Biochemist: The target is an HTH cro/C1-type domain-containing protein: MAISYKPLWHLLVEREMNKEDLKGAANITSNIVSRMSKNSYVNLESLEKICLALDCRIEDVIEIHRNEVE

The starting antibody Fv, its heavy (HC) and light (LC) chains each numbered sequentially, is: VH: QVQLQESGPGLVKPSQTLSLTCSFSGFSEPFSRMTAGWIRQPSGKGLEWLAYININGWAMYNPSLKSRLTISKDTSKNQVSLKITSVTAADTAVYFCARSEEQYYDYWGQGTLVTVSS VL: DIQMTQSTSSLSASVGDRVTITCRASQRISDKLAWYQQKPGKAVKLLIYYASRLRSGVPSRFSGSGSGTDYTLTISSLQQEDFATYFCQQYKASPQTFGQGTKLEIK

Predicted complex (target, then binder):
């Protein structure tokens, strides 16, 4: 998979937040969090909600690997 | 024209609850889309971050003070409030509210002094 | 917690001087650093964000540089109105933390 949410998981650790905190802060569903945990695609609206709620930039949430990494 | 203005009690007795309010005015963006925070400065000392509240009303607190702090947001009044319970002399400081942008603060109030004294 | 250290607490300079104020983070902060100007009785002013980006309306004599753990604020030609205390702030990690401040005094 080319997309990775590893930046987001790092950011949560730095902010002392867990995935439940992310759901509450961003008003996103468990399904969205589950998809991101599996490096699956989510819609841009979900990414916007996360960036605005965490007060951060898109590069703090996702990265794209040119060479796919599992 | 853009203004944040803190309002507080000036003097508070030990063990009481300190309540602060910050009013936002003059912004072109809706207050409901703003993240706001509180920062304090004891006399002759550095700045200490206390809390922020995000656009959805979700709050984050400085862990060293978390059990005593409550931040809240009233979008109908364009206000952010902070409460600190069980105050001591260590809570004597100038208190600033500020608007957060990507976790840095682009607009600040002038600060309000709160003294905790018997 | 990430500690922010401004090694110089007070600095004297003359109008027209080039002034450099330093800030060191206890760990890498990925340029998530802001600089602020504080004058007594006035609202704090944001000068620089993301280590080197000048806030709109701030005079171009102010600039920020550095990376990793070491950052600097430079005033290229000091003006009378620049007499103030300057703080750095990291926003990489919670809790957000500030340097202790550097007071810039006019000789």
């Amino acid at each position: 998979m080319a997309i990775s949410y590893k930046p987001l998981w790092h950011l949560l650790v730095e902010r002392e937040m867990n995935k439940e905190d992310l759901k509450g802060a961003a008003n996103i569903t468990s399904n969205i969090v589950s998809r991101m945990s599996k490096n699956s695609y989510v819609n841009l609206e979900s990414l916007e909600k996360i960036c605005l709620a965490l007060d951060c930039r898109i590069e703090d949430v996702i990265e794209i690997h040119r060479n796919e990494v599992e | 024209q853009v203004q944040l203005q803190e309002s507080g009690p000036g003097l508070v007795k030990p063990s009481q609850t300190l309540s602060l309010t910050c009013s936002f005015s003059g912004f072109s963006e809706p207050f409901s889309r703003m993240t706001a925070g509180w920062i304090r400065q004891p006399s002759g000392k550095g700045l200490e971050w206390l809390a922020y509240i995000n656009i959805n009303g979700w709050a984050m607190y400085n862990p060293s003070l978390k059990s005593r702090l409550t931040i809240s947001k009233d979008t109908s009044k364009n206000q952010v409030s902070l409460k600190i319970t069980s105050v001591t002399a260590a809570d004597t400081a100038v208190y600033f509210c500020a608007r957060s942008e990507e976790q840095y603060y682009d607009y600040w109030g002038q600060g309000t002094l709160v003294t905790v004294s018997s | 917690d990430i500690q922010m250290t401004q090694s110089t607490s007070s600095l004297s300079a003359s109008v027209g001087d080039r002034v450099t104020i330093t800030c060191r983070a206890s760990q890498r902060i990925s340029d998530k650093l802001a600089w602020y100007q504080q004058k007594p009785g006035k609202a704090v002013k944001l000068l620089i964000y993301y280590a080197s980006r000048l806030r709109s309306g701030v005079p171009s004599r102010f600039s920020g540089s550095g990376s990793g753990t070491d950052y600097t604020l430079t005033i290229s030609s000091l003006q009378q109105e620049d007499f103030a205390t300057y703080f750095c702030q990291q926003y990489k990690a919670s809790p957000q933390t500030f340097g202790q401040g550097t007071k810039l005094e006019i000789k």

Structural biologist: Every structure and binding effect here is computed rather than measured.

Biochemist: What about W to R at HC position 58 and E to H at 102?

Structural biologist: HC W58 lies against target M17, D21, G24 and A25, and HC E102 salt-bridges target R57. The design is predicted to bind more weakly. Arginine reaches only target M17 and A25, and histidine loses the bridge; either could matter.

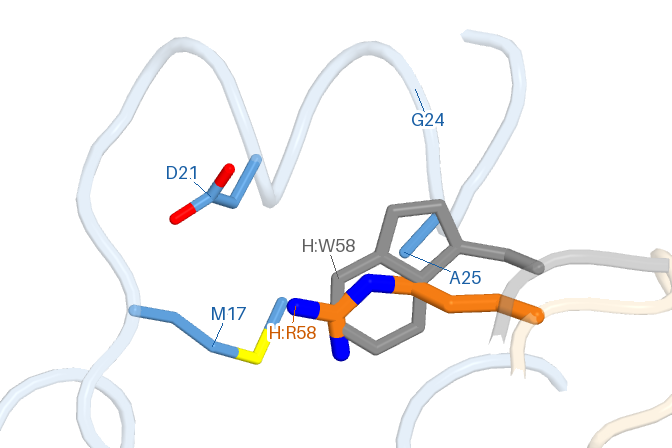
W to R at HC position 58, old side chain gray and new orange, with target M17, D21, G24 and A25 blue. In every panel, a dashed line is a polar contact in that particular model; the description keeps to bonds found in a majority of the models.

Biochemist: Q to G at HC position 103, with S to Q at LC position 94?

Structural biologist: Both originals touch target R15, and the glutamine hydrogen-bonds to target D55. This is a predicted loss. LC Q94 preserves serine's contacts, but glycine keeps only a backbone bond, the likelier cost.

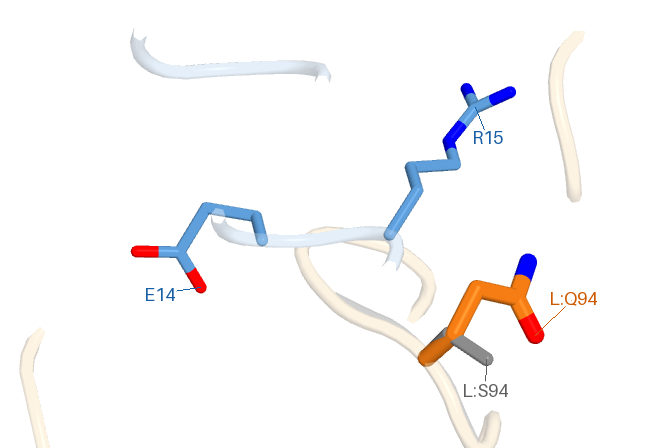
S to Q at LC position 94, with target E14 and R15.

Biochemist: E to R at HC position 101 and Q to L at 103?

Structural biologist: The glutamate grazes target D55, which the glutamine bonds. Predicted binding is about unchanged. Leucine keeps only the target R15 contact, but HC T35 and Y52 gain bonds to target D55, perhaps compensating.

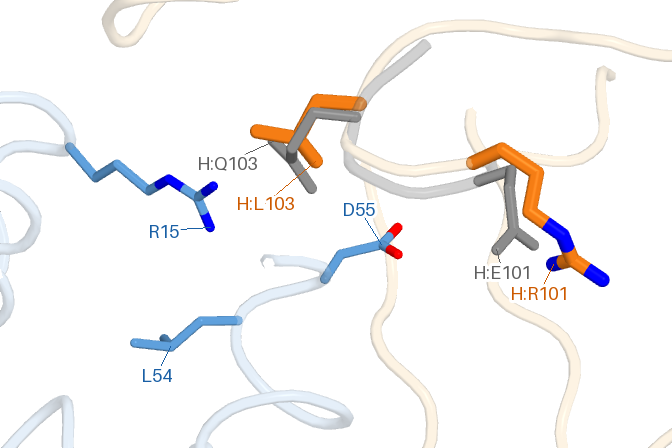
E to R at HC position 101 and Q to L at 103, with target R15 and D55.

Biochemist: I to Y at HC position 55, with A to S at LC position 93?

Structural biologist: The isoleucine touches target L52, the alanine target E14. This scores below the start. Tyrosine adds target A53 and serine hydrogen-bonds to target E14, so the contacts don't explain it.

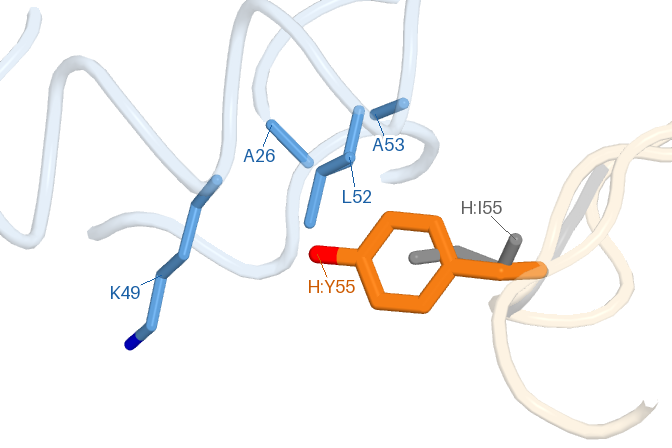
I to Y at HC position 55, with target L52 and A53.

Biochemist: Q to D at HC position 103, with A to R at LC position 93?

Structural biologist: The glutamine bonds target D55; the alanine touches target E14. The pair is predicted to diminish binding. Aspartate salt-bridges target R15, but neither it nor HC S100 now bonds target D55, possibly through charge repulsion. LC K32 also loses its salt bridge.

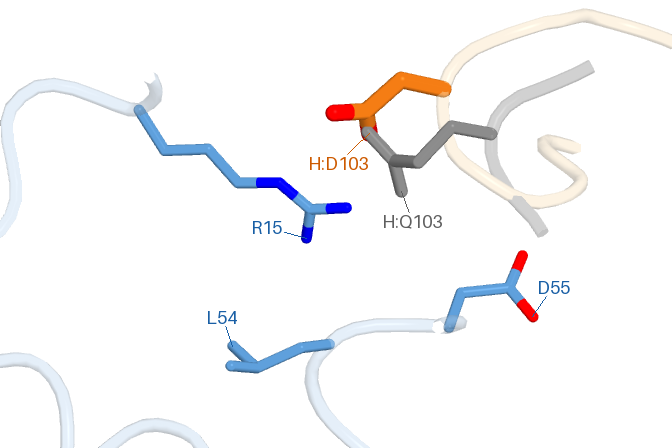
Q to D at HC position 103, with target R15 and D55.

Biochemist: M to Q at HC position 60, with S to Y at LC position 94?

Structural biologist: The methionine touches target M17, the serine target E14 and R15. This is predicted to bind more tightly and becomes the best design so far. Glutamine bonds the target R15 backbone and tyrosine adds target E16; either may help.

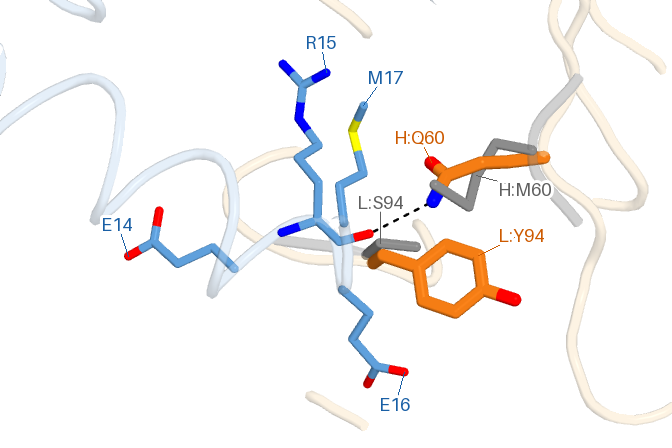
M to Q at HC position 60 and S to Y at LC position 94, with target E14 through M17.

Biochemist: T to N at HC position 35 and Q to M at 103?

Structural biologist: The threonine skims target L52 and D55; the glutamine bonds the latter. This scores below the best design so far. Asparagine gains a bond to target D55, perhaps not replacing the side-chain bond that methionine loses.

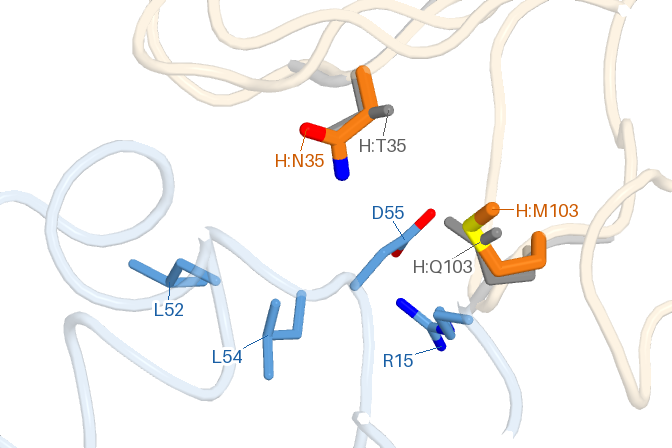
T to N at HC position 35 and Q to M at 103, with target R15, L52 and D55.

Biochemist: Q to H at HC position 60, with K to N at LC position 32?

Structural biologist: The glutamine bonds the target R15 backbone; the lysine salt-bridges target D60. A weaker binder is expected. Histidine rests on target M17 instead, and losing both polar links probably hurts.

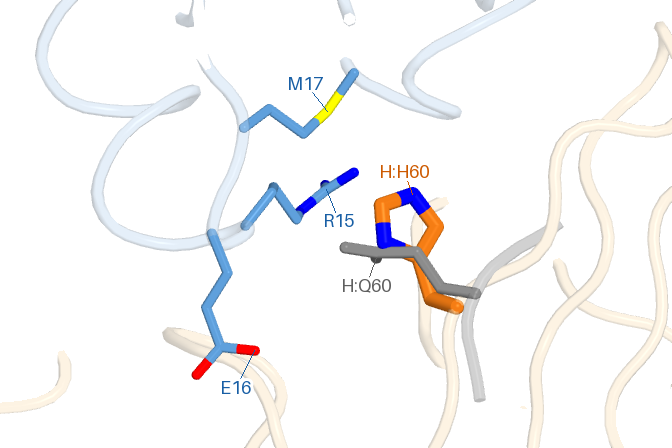
Q to H at HC position 60, with target R15 and M17.

Biochemist: A to P at HC position 59 and E to Y at 101?

Structural biologist: The alanine has no stable contact, and the glutamate grazes target D55. It's a predicted gain, so both carry forward. Neither adds direct contacts, but HC T35 and Y52 gain bonds to target D55, suggesting an indirect effect.

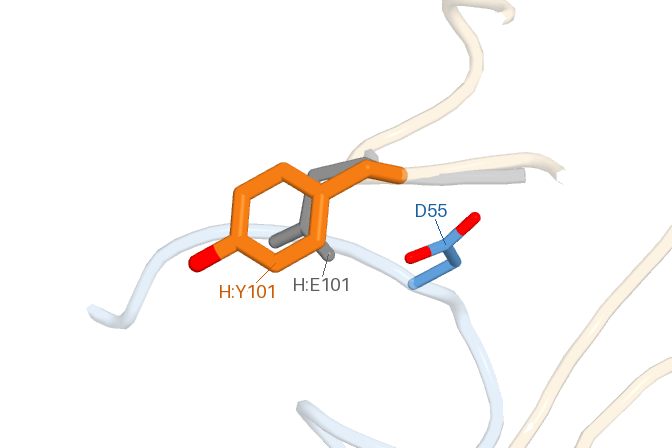
E to Y at HC position 101, with target D55.

Biochemist: W to F at HC position 58, with Y to F at LC position 94?

Structural biologist: The tryptophan covers target D21, G24 and A25, the tyrosine target E14 and R15. Predicted binding weakens. LC F94 keeps its contacts, while HC F58 trades target G24 for M17, perhaps covering the helix less well. HC Y52 also loses its bond.

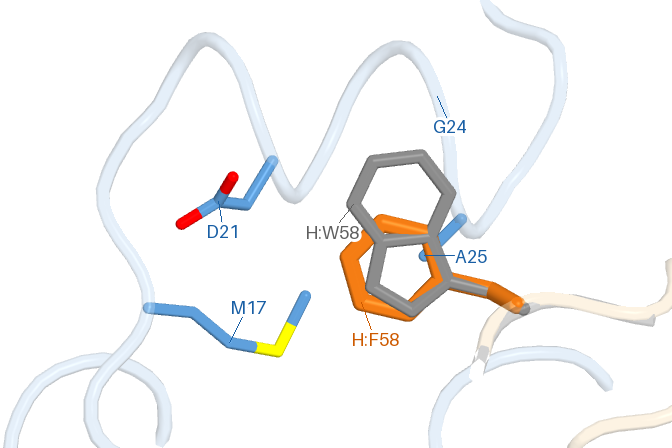
W to F at HC position 58, with target M17, D21, G24 and A25.

Biochemist: T to Y at HC position 35 and W to K at 58?

Structural biologist: The threonine bonds target D55; the tryptophan covers that helix. The predicted loss is large. Tyrosine bonds the target L52 backbone, but lysine touches only target A25, and HC N54 and Q60 each lose a bond, suggesting a disturbed fit.

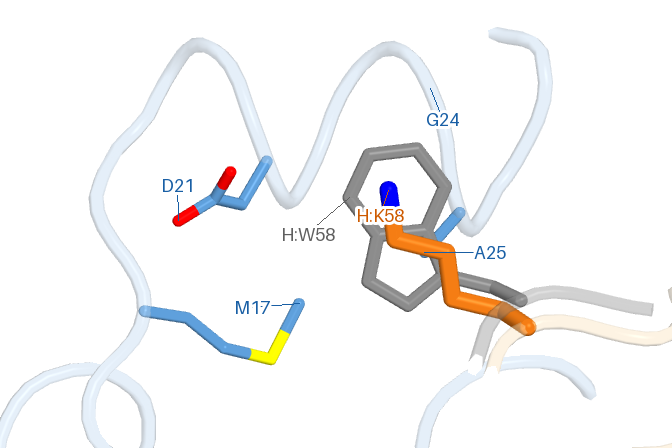
W to K at HC position 58, with target D21, G24 and A25.

Biochemist: I to L at HC position 55, with Y to F at LC position 91?

Structural biologist: The isoleucine touches target L52; the tyrosine has no lasting contact. The pair is predicted to boost binding, and both are kept. Leucine adds target A53, possibly fitting better, though phenylalanine could help indirectly.

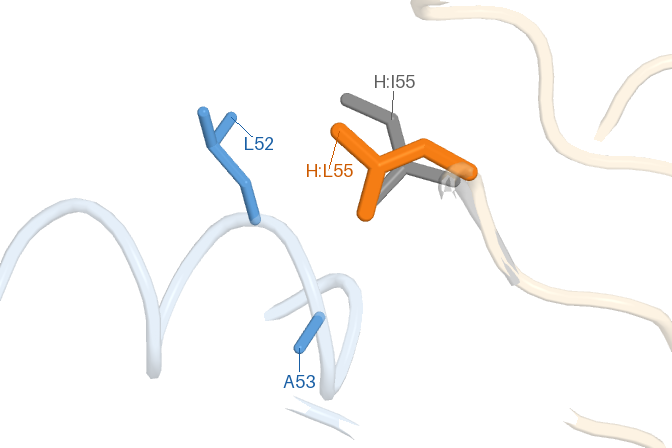
I to L at HC position 55, with target L52 and A53.

Biochemist: E to A at HC position 102, with R to K at LC position 53?

Structural biologist: The glutamate salt-bridges target R57, and LC R53 sits near that same positive charge. This scores below the best design so far. Alanine loses the bridge and packing, the likely cost, while lysine leaves like charges close together.

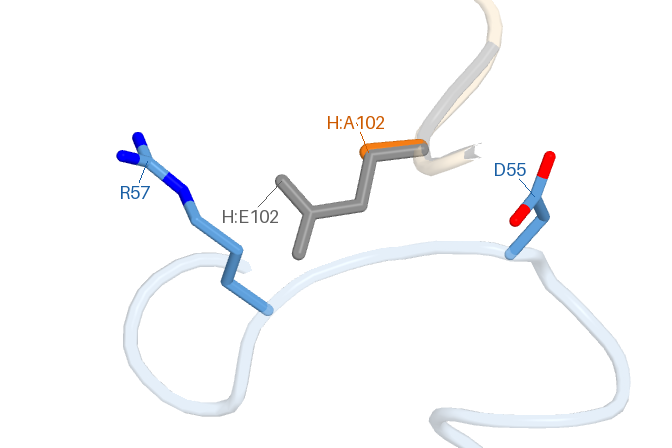
E to A at HC position 102, with target D55 and R57.

Biochemist: L to F at HC position 55 and Q to E at 103?

Structural biologist: The leucine touches target L52 and A53, the glutamine target R15 and D55. This scores far below the best design so far. The modelled placement is too uncertain to read contacts, so crowding and repulsion are only guesses.

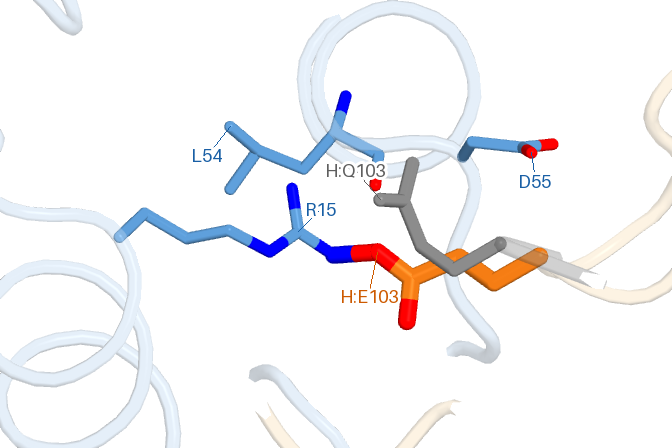
Q to E at HC position 103, with target R15 and D55.

Biochemist: K to R at LC position 92 and A to Y at 93?

Structural biologist: Both touch target E14, the lysine with a salt bridge. Predicted binding holds about level, so neither is kept. Those contacts survive, probably because arginine preserves the charge and tyrosine finds room.

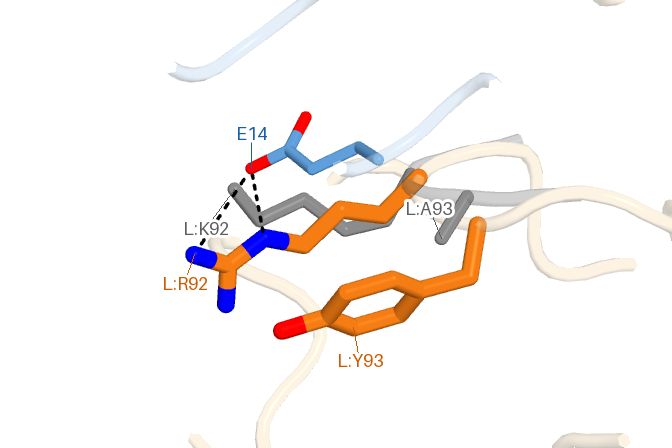
K to R at LC position 92 and A to Y at 93, with target E14.

Biochemist: Y to D at HC position 101 and Q to M at 103?

Structural biologist: The tyrosine grazes target D55, which the glutamine bonds. A much weaker binder is expected. Aspartate probably repels target D55, while methionine gives up the side-chain bond.

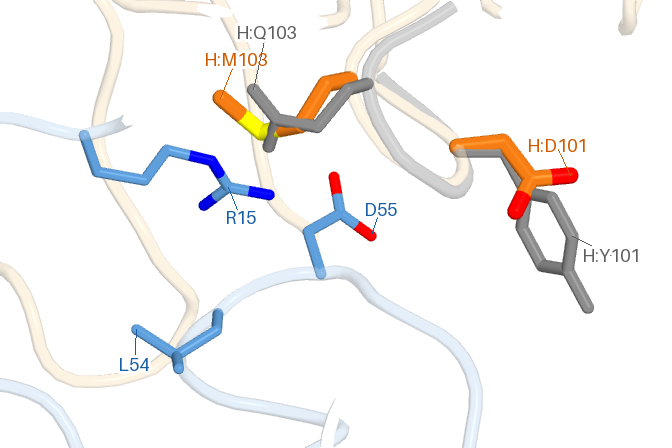
Y to D at HC position 101 and Q to M at 103, with target R15 and D55.

Biochemist: N to Y at HC position 54 and E to R at 102?

Structural biologist: The asparagine bonds the target backbone at A25 and A53; the glutamate salt-bridges target R57. This is predicted to bind far more weakly. Tyrosine shifts to target R15 and L54, neighbouring contacts disappear, and arginine meets target R57. Bulk and repulsion may both contribute.

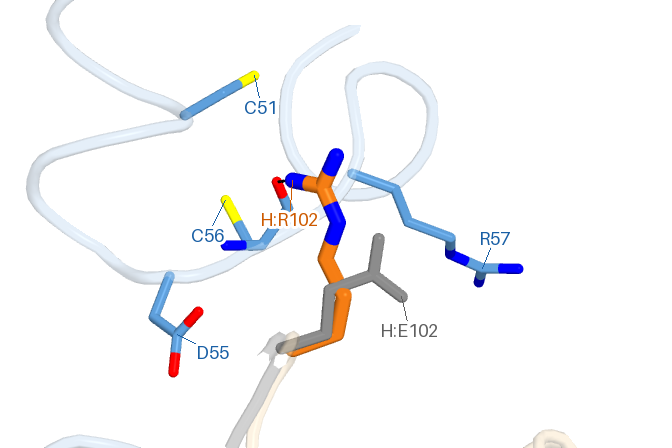
E to R at HC position 102, with target D55, C56 and R57.

Biochemist: L to V at HC position 55, with R to S at LC position 53?

Structural biologist: The leucine touches target L52 and A53; the arginine lies near target R57. The design scores about the same and isn't adopted. Valine loses target A53 while serine removes a like charge, effects that may cancel.

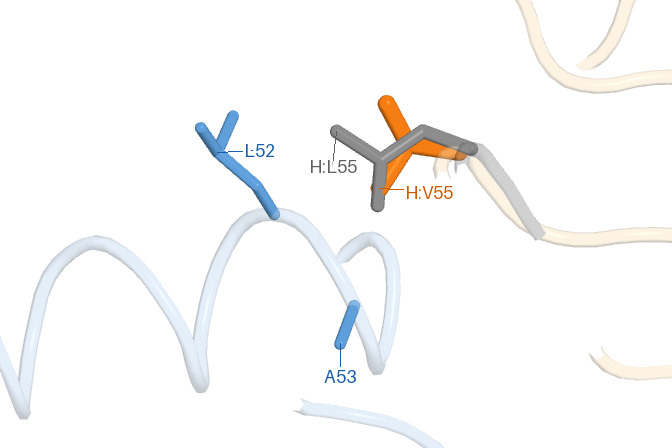
L to V at HC position 55, with target L52 and A53.

Biochemist: Which design is best overall?

Structural biologist: The one whose substitutions give HC L55, P59, Q60 and Y101, plus LC F91 and Y94. It is predicted to bind far more tightly than the start: VH: QVQLQESGPGLVKPSQTLSLTCSFSGFSEPFSRMTAGWIRQPSGKGLEWLAYINLNGWPQYNPSLKSRLTISKDTSKNQVSLKITSVTAADTAVYFCARSYEQYYDYWGQGTLVTVSS VL: DIQMTQSTSSLSASVGDRVTITCRASQRISDKLAWYQQKPGKAVKLLIYYASRLRSGVPSRFSGSGSGTDYTLTISSLQQEDFATYFCQQFKAYPQTFGQGTKLEIK

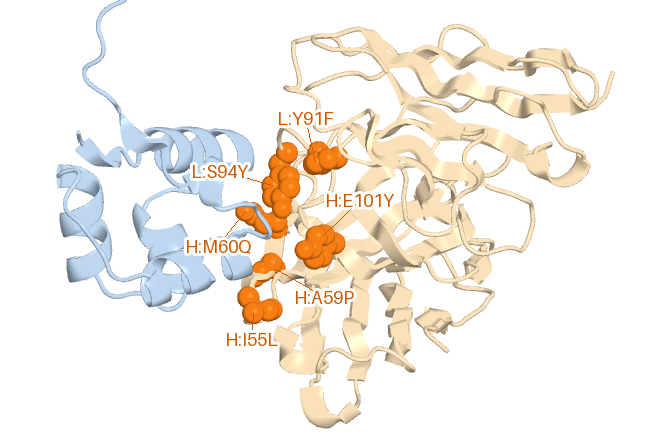
The final complex, target pale blue and binder pale orange, with substituted side chains as orange spheres.

Biochemist: What does this target want from a binder?

Structural biologist: The predictions favor hydrogen-bond donors around target D55, from HC Y52, S100 and Q103, and complementary charges: HC E102 for target R57, LC K32 for target D60, and lysine or arginine at LC 92 for target E14. They favor amides at HC 54, 56 and 60 to bond the target backbone, a broad tryptophan at HC 58, an aliphatic residue at HC 55, and LC Y94 against target R15.

Because substitutions come in pairs, individual roles are inferred. Still, the predictions argue against acids at HC 101 or 103, aromatics at HC 54 or 55, replacing HC W58, and giving up the salt bridges.